Side-chain chemistry of a minibinder against a cupin domain-containing protein

A protein surface that mixes aromatic rings and prolines with charged side chains poses a twofold problem: a binder must cover the nonpolar groups while leaving each nearby charge a partner or access to water. Here that surface is formed mostly by loops, and the target is a cupin domain-containing protein from Pseudonocardiaceae.

Target sequence: MRIRTADVPAGRRQGGHIRPLLTPTSAGTRAGFLAEAVLDVGEAVSEHYHPWSDEHLLVVEGAVTLEVDGHAVELSAGDASFVRRGARHVMRQHGPVPARVVLFLGPLAPSPAEGHVDTAPVPHPDAPPPRVGHPS

Starting binder, 86 residues: SREIERMMRETRRIIAGLKAEQAEYVAKVKAVRRKLEALKKAGKQGSPEYRLLEALEDLLVGYVAGLLNKIWDAEDVLSALKKLAQ

Predicted starting complex, target first:
């Protein structure tokens, strides 16, 4: 099995271009899901938390500032970080080039609707909410 | 066959039981989270009680995740049984 990023529609609702790549629906995964986030210069993923999943992230290109419960850390290519479930966080692009980040969230929420909670206004409120959980 | 249909009924009963148990534990997680939020608002996020409830929340979340995997396993069995019944 192979998923090509170019074939996966980006979610735009909370900011950036977030592509869920390996999910229960696309790959039958049970441990969690793997996604790519691309943040163009000046973009951010608005404040939110995941009630059921820990977020693991690796910066592949560029840099971001990750703010977790008001504590900021700067991450550049090759850096990894961790956001505990329930922690409010914002991810902001930093520096002169777009950022590309690989995300893994696990365990899965009991349902997609329970996987993600926005805590600040989203940049694209007409876009569909993210699917962060078991599809049933 | 009658045996396959019996196995399907038993598997559906198992799924229903697991889903009911998961809902019960989801409610327990939410109750713990309300206590954590109350302690945070009271300025006690660094307290031993807060740390204990965080550990309990992690235990319960792990339990919910384990039930989800068991539900998924049972649904795989049901899917295989449906194919055999065709």
């Amino acid at each position: 099995m192979r998923i090509r990023t170019a074939d996966v529609p980006a979610g735009r609702r909370q900011g950036g271009h977030i592509r869920p790549l390996l999910t229960p629906t696309s790959a039958g995964t049970r441990a969690g899901f793997l996604a790519e986030a691309v943040l163009d210069v000046g973009e951010a993923v608005s404040e939110h938390y995941h009630p059921w999943s820990d977020e693991h992230l690796l910066v592949v290109e560029g840099a971001v500032t990750l703010e977790v419960d008001g504590h900021a850390v700067e991450l550049s290519a090759g850096d990894a970080s961790f956001v505990r479930r329930g922690a409010r966080h914002v991810m902001r692009q930093h520096g002169p080039v777009p950022a590309r980040v690989v995300l893994f969230l696990g365990p899965l929420a009991p349902s997609p609707a329970e996987g993600h909670v926005d805590t600040a206004p989203v940049p694209h409120p007409d876009a569909p909410p993210p699917r962060v959980g078991h599809p049933s | 066959s009658r045996e396959i249909e019996r196995m399907m009924r038993e598997t559906r009963r198992i799924i229903a039981g697991l889903k009911a148990e998961q809902a019960e534990y989801v409610a327990k997680v939410k109750a713990v989270r309300r206590k954590l939020e109350a302690l945070k608002k009271a300025g006690k996020q660094g307290s031993p009680e807060y740390r204990l409830l965080e550990a309990l929340e992690d235990l319960l979340v792990g339990y919910v995740a384990g039930l989800l995997n068991k539900i998924w396993d049972a649904e795989d069995v049901l899917s295989a049984l449906k194919k055999l019944a065709q």

All structures and outcomes below are computed predictions, plausible but untested by experiment.

The binder starts with two helices against the target. From helix 1, Val26 and Val29 rest on target Trp52, and Arg33 reaches target Pro51. From helix 2, Val61 and Val64 also meet Trp52, Trp72 lies in a patch that includes target Pro24 and His134, and Asp58, Asp73 and Asp76 pair with target arginines. Each trial mutates the working design, meaning the best so far, and is compared with it.

Trial 1 is Val26Thr/Lys40Arg, both in helix 1. Val26 touches target Trp52 and Pro110, while Lys40 has no lasting contact. The modelled interaction gets weaker, and the variant has no reliable placement on the target. A hydroxyl may be unwelcome between two nonpolar rings, although either mutation could be responsible.

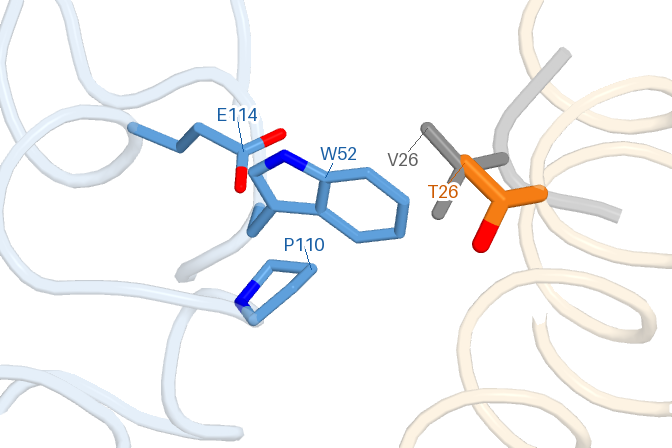
Val26Thr near target Trp52, Pro110 and Glu114, with the old side chain gray, the new one orange and target residues blue. Dashes in these pictures mark polar contacts in a single prediction; the text follows the consensus of the predictions, so the two can differ.

Trial 2 makes Gln22Tyr/Trp72Gln. Gln22 only grazes target Pro110, whereas Trp72 lies against target Pro24, Thr29, Arg30, Leu108 and His134. The variant is predicted to bind more weakly. Its contacts are uncertain, but loss of the broad indole ring seems the likelier cause.

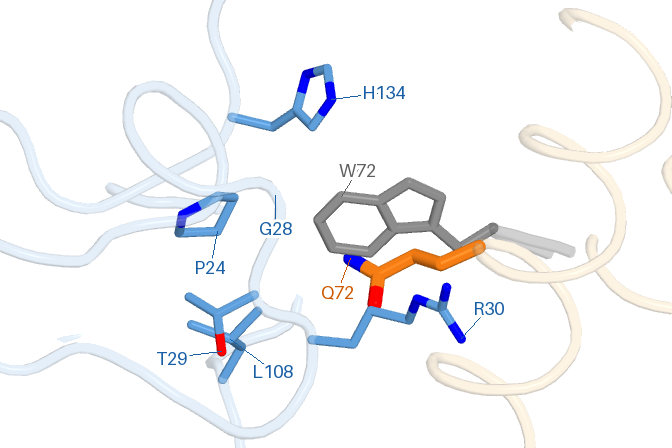
Trp72Gln with target Pro24, Arg30, Leu108 and His134.

In trial 3, Val26Ala/Leu68Tyr shortens the valine on target Trp52 and Pro110 and enlarges the helix 2 leucine on target His134. Predicted binding weakens, and no dependable pose emerges. Alanine could leave a gap, or tyrosine could crowd its neighbours.

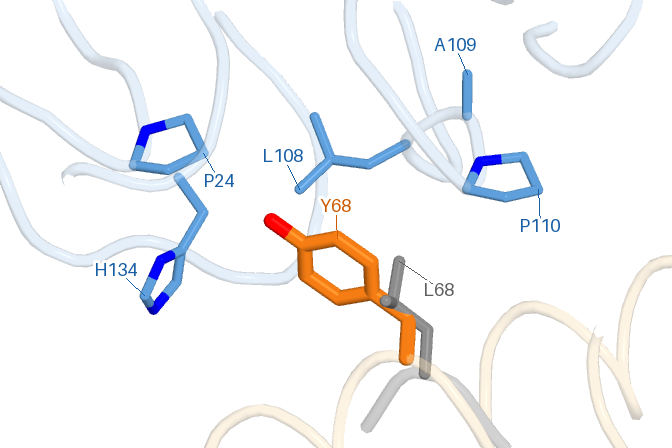
Leu68Tyr with target Leu108, Pro110 and His134.

Trial 4, Lys30His/Val61Met, alters a lysine that brushes target Glu114 and a valine seated against target Trp52 and Arg85. The result is a weaker modelled interaction, with the binder's position unresolved. The longer methionine may fit poorly where a compact valine sat.

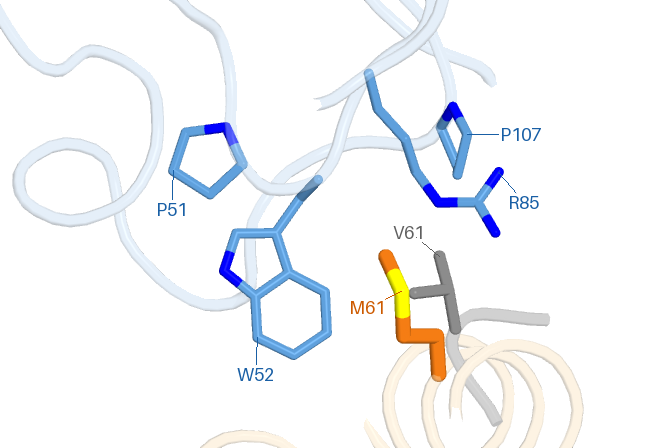
Val61Met with target Pro51, Trp52, Arg85 and Pro107.

Trial 5 introduces Val29Ile/Trp72Arg, changing a valine on target Trp52 and the tryptophan that spans target Pro24, Arg30 and His134. This variant is predicted to bind far more weakly and cannot be placed with confidence. Replacing an aromatic ring with a positive charge beside target Arg30 is probably costly, though the bulkier isoleucine may contribute.

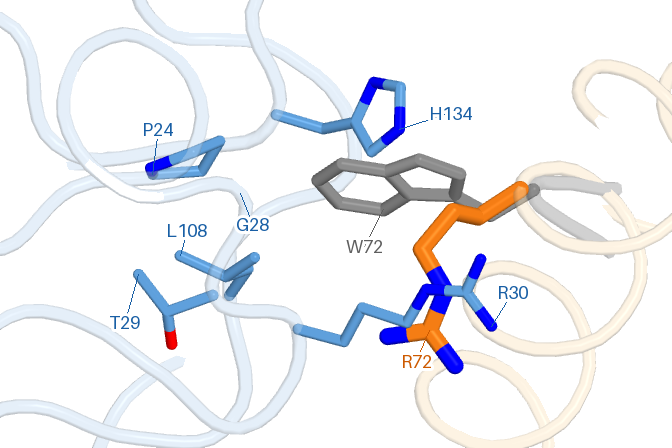
Trp72Arg, overlaid on the earlier design's pose, with target Pro24, Arg30, Leu108 and His134.

Trial 6 is Val64Ile/Asp73Gln, in helix 2. Val64 contacts target Trp52, and Asp73 forms a salt bridge with target Arg30. The modelled interaction weakens. No trustworthy structure results, but glutamine lacks the charge that the salt bridge needs, which may account for the loss.

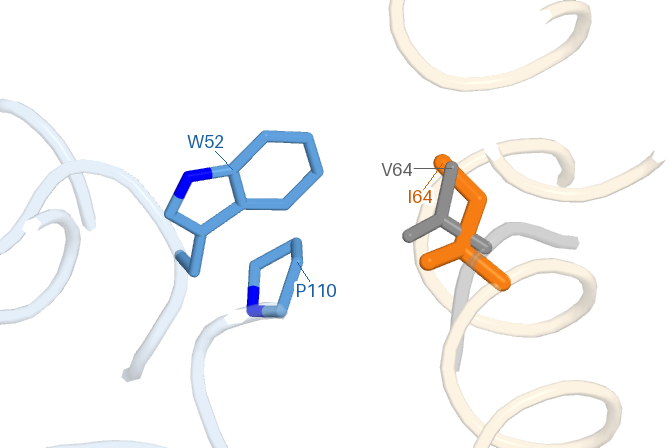
Val64Ile with target Trp52 and Pro110.

Trial 7 makes Val61Ser alone, replacing the valine against target Trp52 and Arg85. Binding is predicted to be weaker, and the pose is uncertain. Because this mutation stands alone, it shows that position 61 matters in the model. A small, polar serine presumably covers the target's indole less well.

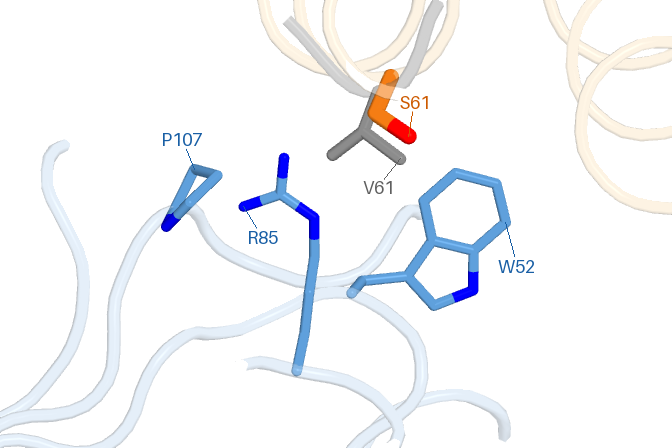
Val61Ser with target Trp52, Arg85 and Pro107.

Trial 8, Val61Gly/Asp73Glu, removes that same valine side chain and lengthens the acid paired with target Arg30. The modelled interaction gets weaker, with no settled arrangement. Glycine offers little packing surface and tends to destabilize helices. Together with the methionine and serine variants, this suggests that position 61 suits a compact hydrophobic group.

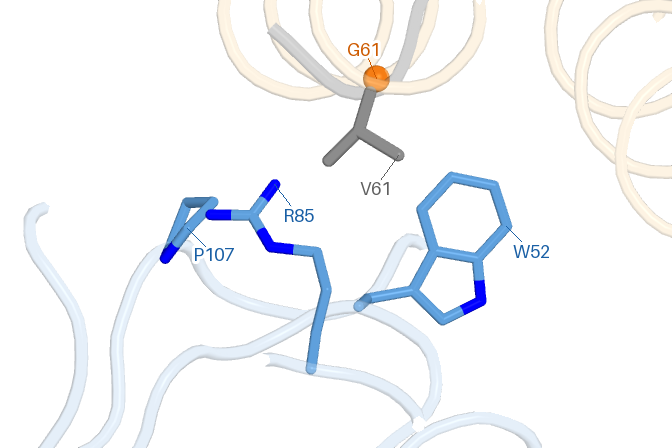
Val61Gly with target Trp52, Arg85 and Pro107.

In trial 9, Glu54Gln/Asn69Ala changes two helix 2 residues that lightly touch target Arg84 and Arg30, respectively. The variant is predicted to bind more tightly, and both mutations enter the working design. Gln54 still only skims Arg84, while Ala69 now sits against Arg30. That packing and alanine's preference for helices may help, but the two mutations are not tested separately.

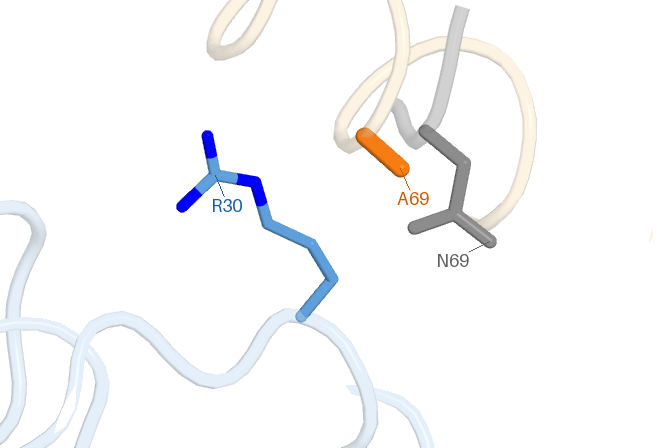
Asn69Ala with target Arg30.

Trial 10 makes Arg33Lys/Ala65Arg. Arg33 donates a hydrogen bond to the backbone of target Pro51, and Ala65 lies against target Pro107. The modelled interaction gets much weaker, leaving no credible pose. A long, charged arginine probably cannot fit where a methyl group met the proline, and lysine may also fail to keep the hydrogen bond.

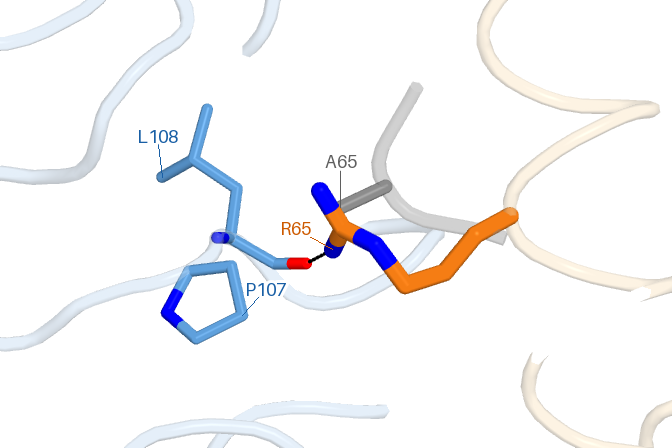
Ala65Arg with target Pro107 and Leu108.

Trial 11, Arg33Leu, puts a hydrocarbon in place of the hydrogen-bond donor to target Pro51. Predicted binding is about the same, so the working design stays. Leu33 makes no persistent contact, but binder Lys30 and Lys40 gain salt bridges to target Glu114 and Asp69, and Gln54 gains a backbone hydrogen bond with target Arg84. These may offset the lost bond.

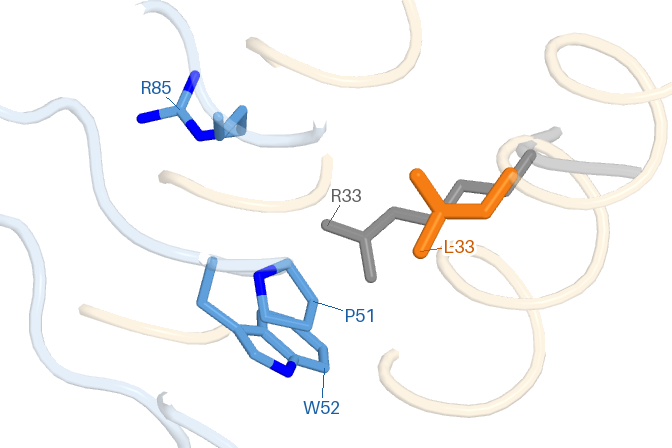
Arg33Leu with target Pro51, Trp52 and Arg85.

Trial 12, Arg33Leu/Val64Phe, repeats that change beside target Pro51 and enlarges a valine on target Trp52. The modelled interaction is essentially unchanged, and neither mutation is kept. Leu33 touches Pro51, and Phe64 covers target Trp52, Ala109 and Pro110. Binder Lys30 and Glu37 pair with target Glu114 and Arg88, but binder Lys40 nears the like charge of Arg88, and Ala69 leaves target Arg30. Position 64 apparently has room for a ring without profiting from it.

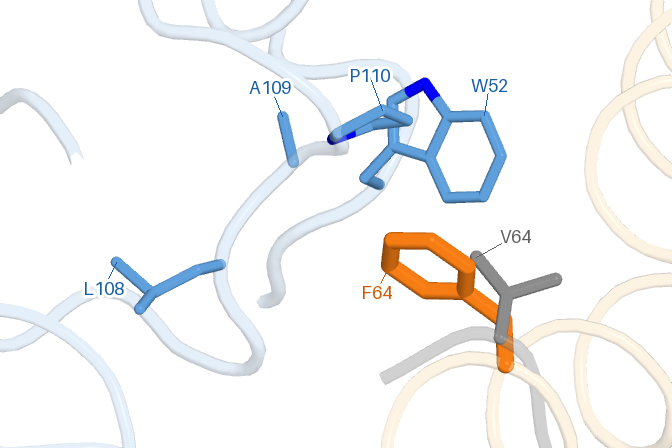
Val64Phe with target Trp52, Ala109 and Pro110.

Trial 13 is Asp58Tyr/Trp72Tyr. In the working design, Asp58 pairs with target Arg84 and Arg85, and Trp72 meets target Pro24, Arg30, Leu108 and His134. Predicted affinity holds about level, and the pair is not carried forward. Tyr58 lies along Arg84 and Arg85 and hydrogen-bonds to the former, while Tyr72 keeps the tryptophan's partners except Leu108. Binder Leu68 picks up target Leu108 and Pro110, and Glu75 hydrogen-bonds to His134, although Val61 loses Arg85. Another aromatic ring thus seems able to do much of the work at position 72.

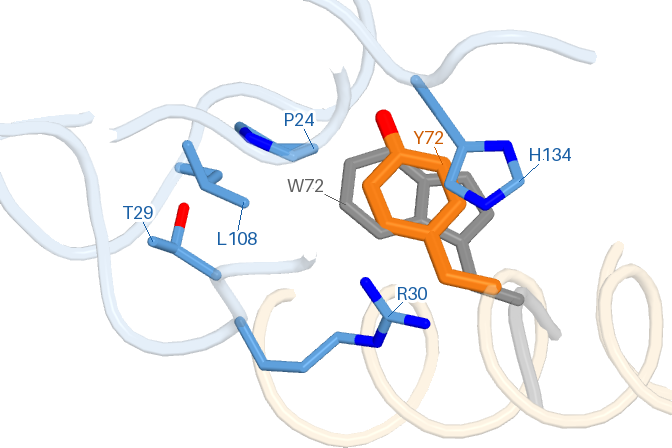
Trp72Tyr with target Pro24, Arg30, Leu108 and His134.

Trial 14, Ala69Gln/Trp72Ser, replaces two residues that both rest on target Arg30, the tryptophan also covering the surrounding patch. Far weaker binding is predicted, and the new contacts cannot be assigned. Serine probably leaves the patch uncovered, in line with the other nonaromatic replacements, and glutamine may disturb the close fit of alanine.

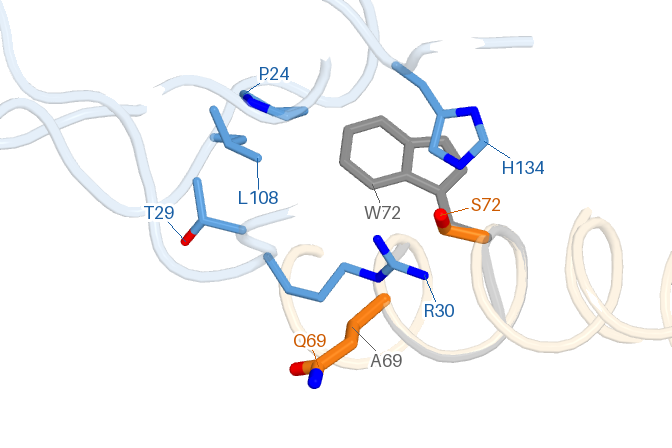
Ala69Gln/Trp72Ser, overlaid on the earlier design's pose, with target Pro24, Arg30, Leu108 and His134.

Trial 15 makes Arg33Gln/Leu52Ala. Arg33 bonds to the backbone of target Pro51, while binder Leu52, in helix 2, has no regular contact with the target. The modelled interaction gets much stronger, and both mutations join the working design. Gln33 keeps the hydrogen bond, and Ala52 stays out of steady contact. Binder Lys30 and Lys40 gain salt bridges to target Glu114 and Asp69, and Glu57 settles against target Arg85. The same bridges form with Arg33Leu alone without net benefit, so glutamine may help by keeping the bond while shedding a positive charge near an arginine-rich surface. A contribution from Leu52Ala cannot be excluded.

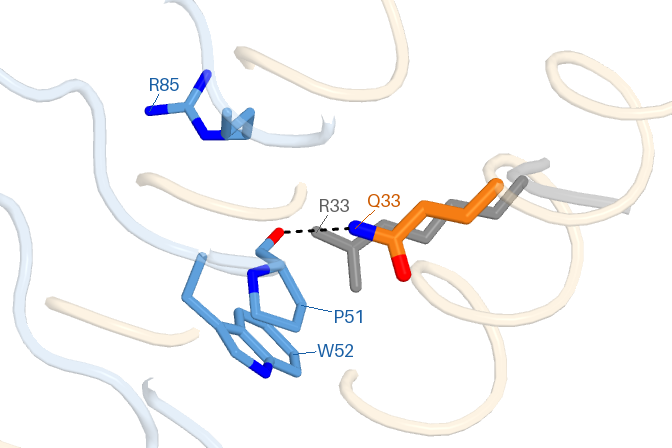
Arg33Gln with target Pro51, Trp52 and Arg85.

In trial 16, Lys30Arg changes the binder's partner for target Glu114. There is no clear change in predicted binding, and lysine is retained. The new arginine keeps the salt bridge and also touches target Trp52, suggesting that either positive side chain serves about equally here.

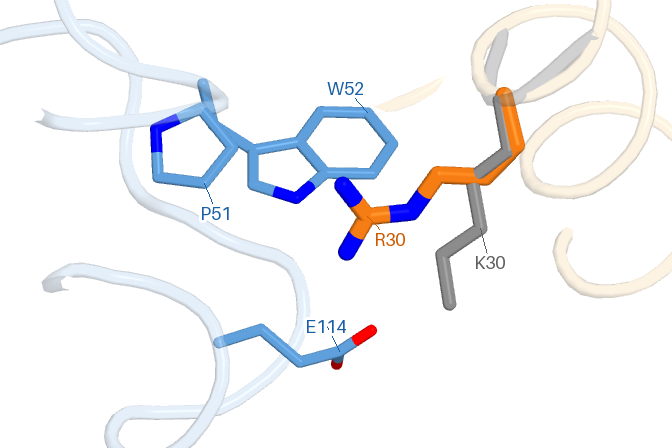
Binder Lys30Arg with target Pro51, Trp52 and Glu114.

Trial 17, Leu56Glu, replaces a helix 2 leucine that has no sustained target contact. The variant is predicted to bind more tightly and becomes the working design. Glu56 has no steady partner on the target either, and binder Val26, Lys30 and Ala69 lose their respective contacts with target Pro110, Glu114 and Arg30. The contacts do not explain the gain; a more negative binder may simply suit this arginine-rich site.

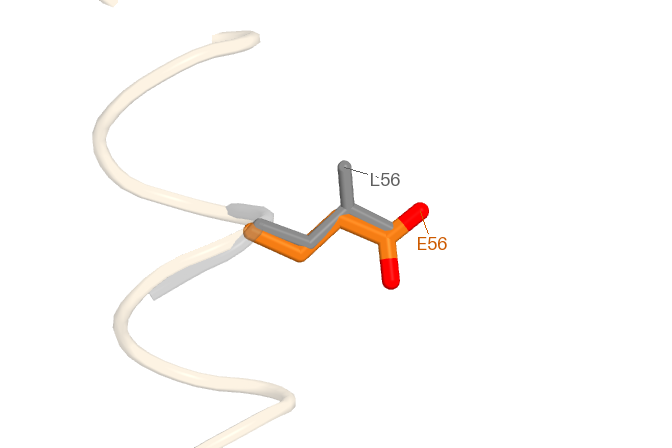
Leu56Glu, with no target residue near enough to be drawn.

The best design overall carries Arg33Gln/Leu52Ala/Glu54Gln/Leu56Glu/Asn69Ala. It is predicted to bind far more tightly than the starting binder, and its interface is modelled with confidence.

Final sequence: SREIERMMRETRRIIAGLKAEQAEYVAKVKAVQRKLEALKKAGKQGSPEYRALQAEEDLLVGYVAGLLAKIWDAEDVLSALKKLAQ

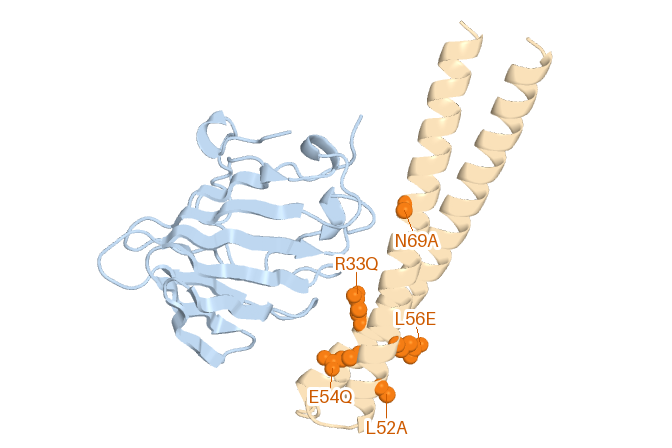
The whole final complex, with the target pale blue, the binder pale orange and side chains that differ from the start as orange spheres.

The predictions favor a binder that covers two nonpolar patches and pairs with the charges around them. Valines at binder positions 26, 29, 61 and 64 surround target Trp52, with the clearest case for a compact hydrophobic residue at 61 and room for phenylalanine at 64. Position 65 appears best kept small against target Pro107. Position 72 favors an aromatic ring, tryptophan or perhaps tyrosine, over target Pro24, Arg30 and His134.

Around these patches, the favored design offers Gln33 to the backbone of target Pro51, Lys40 to target Asp69 and Gln54 to target Arg84. Its acids at 57 and 58 meet target Arg84 and Arg85, and those at 73 and 76 meet target Arg30. Away from direct contact, glutamate is preferred to leucine at 56, and alanines at 52 and 69 accompany predicted gains. The predictions argue against serine at 61 and, less certainly because the mutations come in pairs, against glycine or methionine there, a smaller or polar residue at 26, a bulky positive residue at 65, a nonaromatic residue at 72 and replacement of Asp73.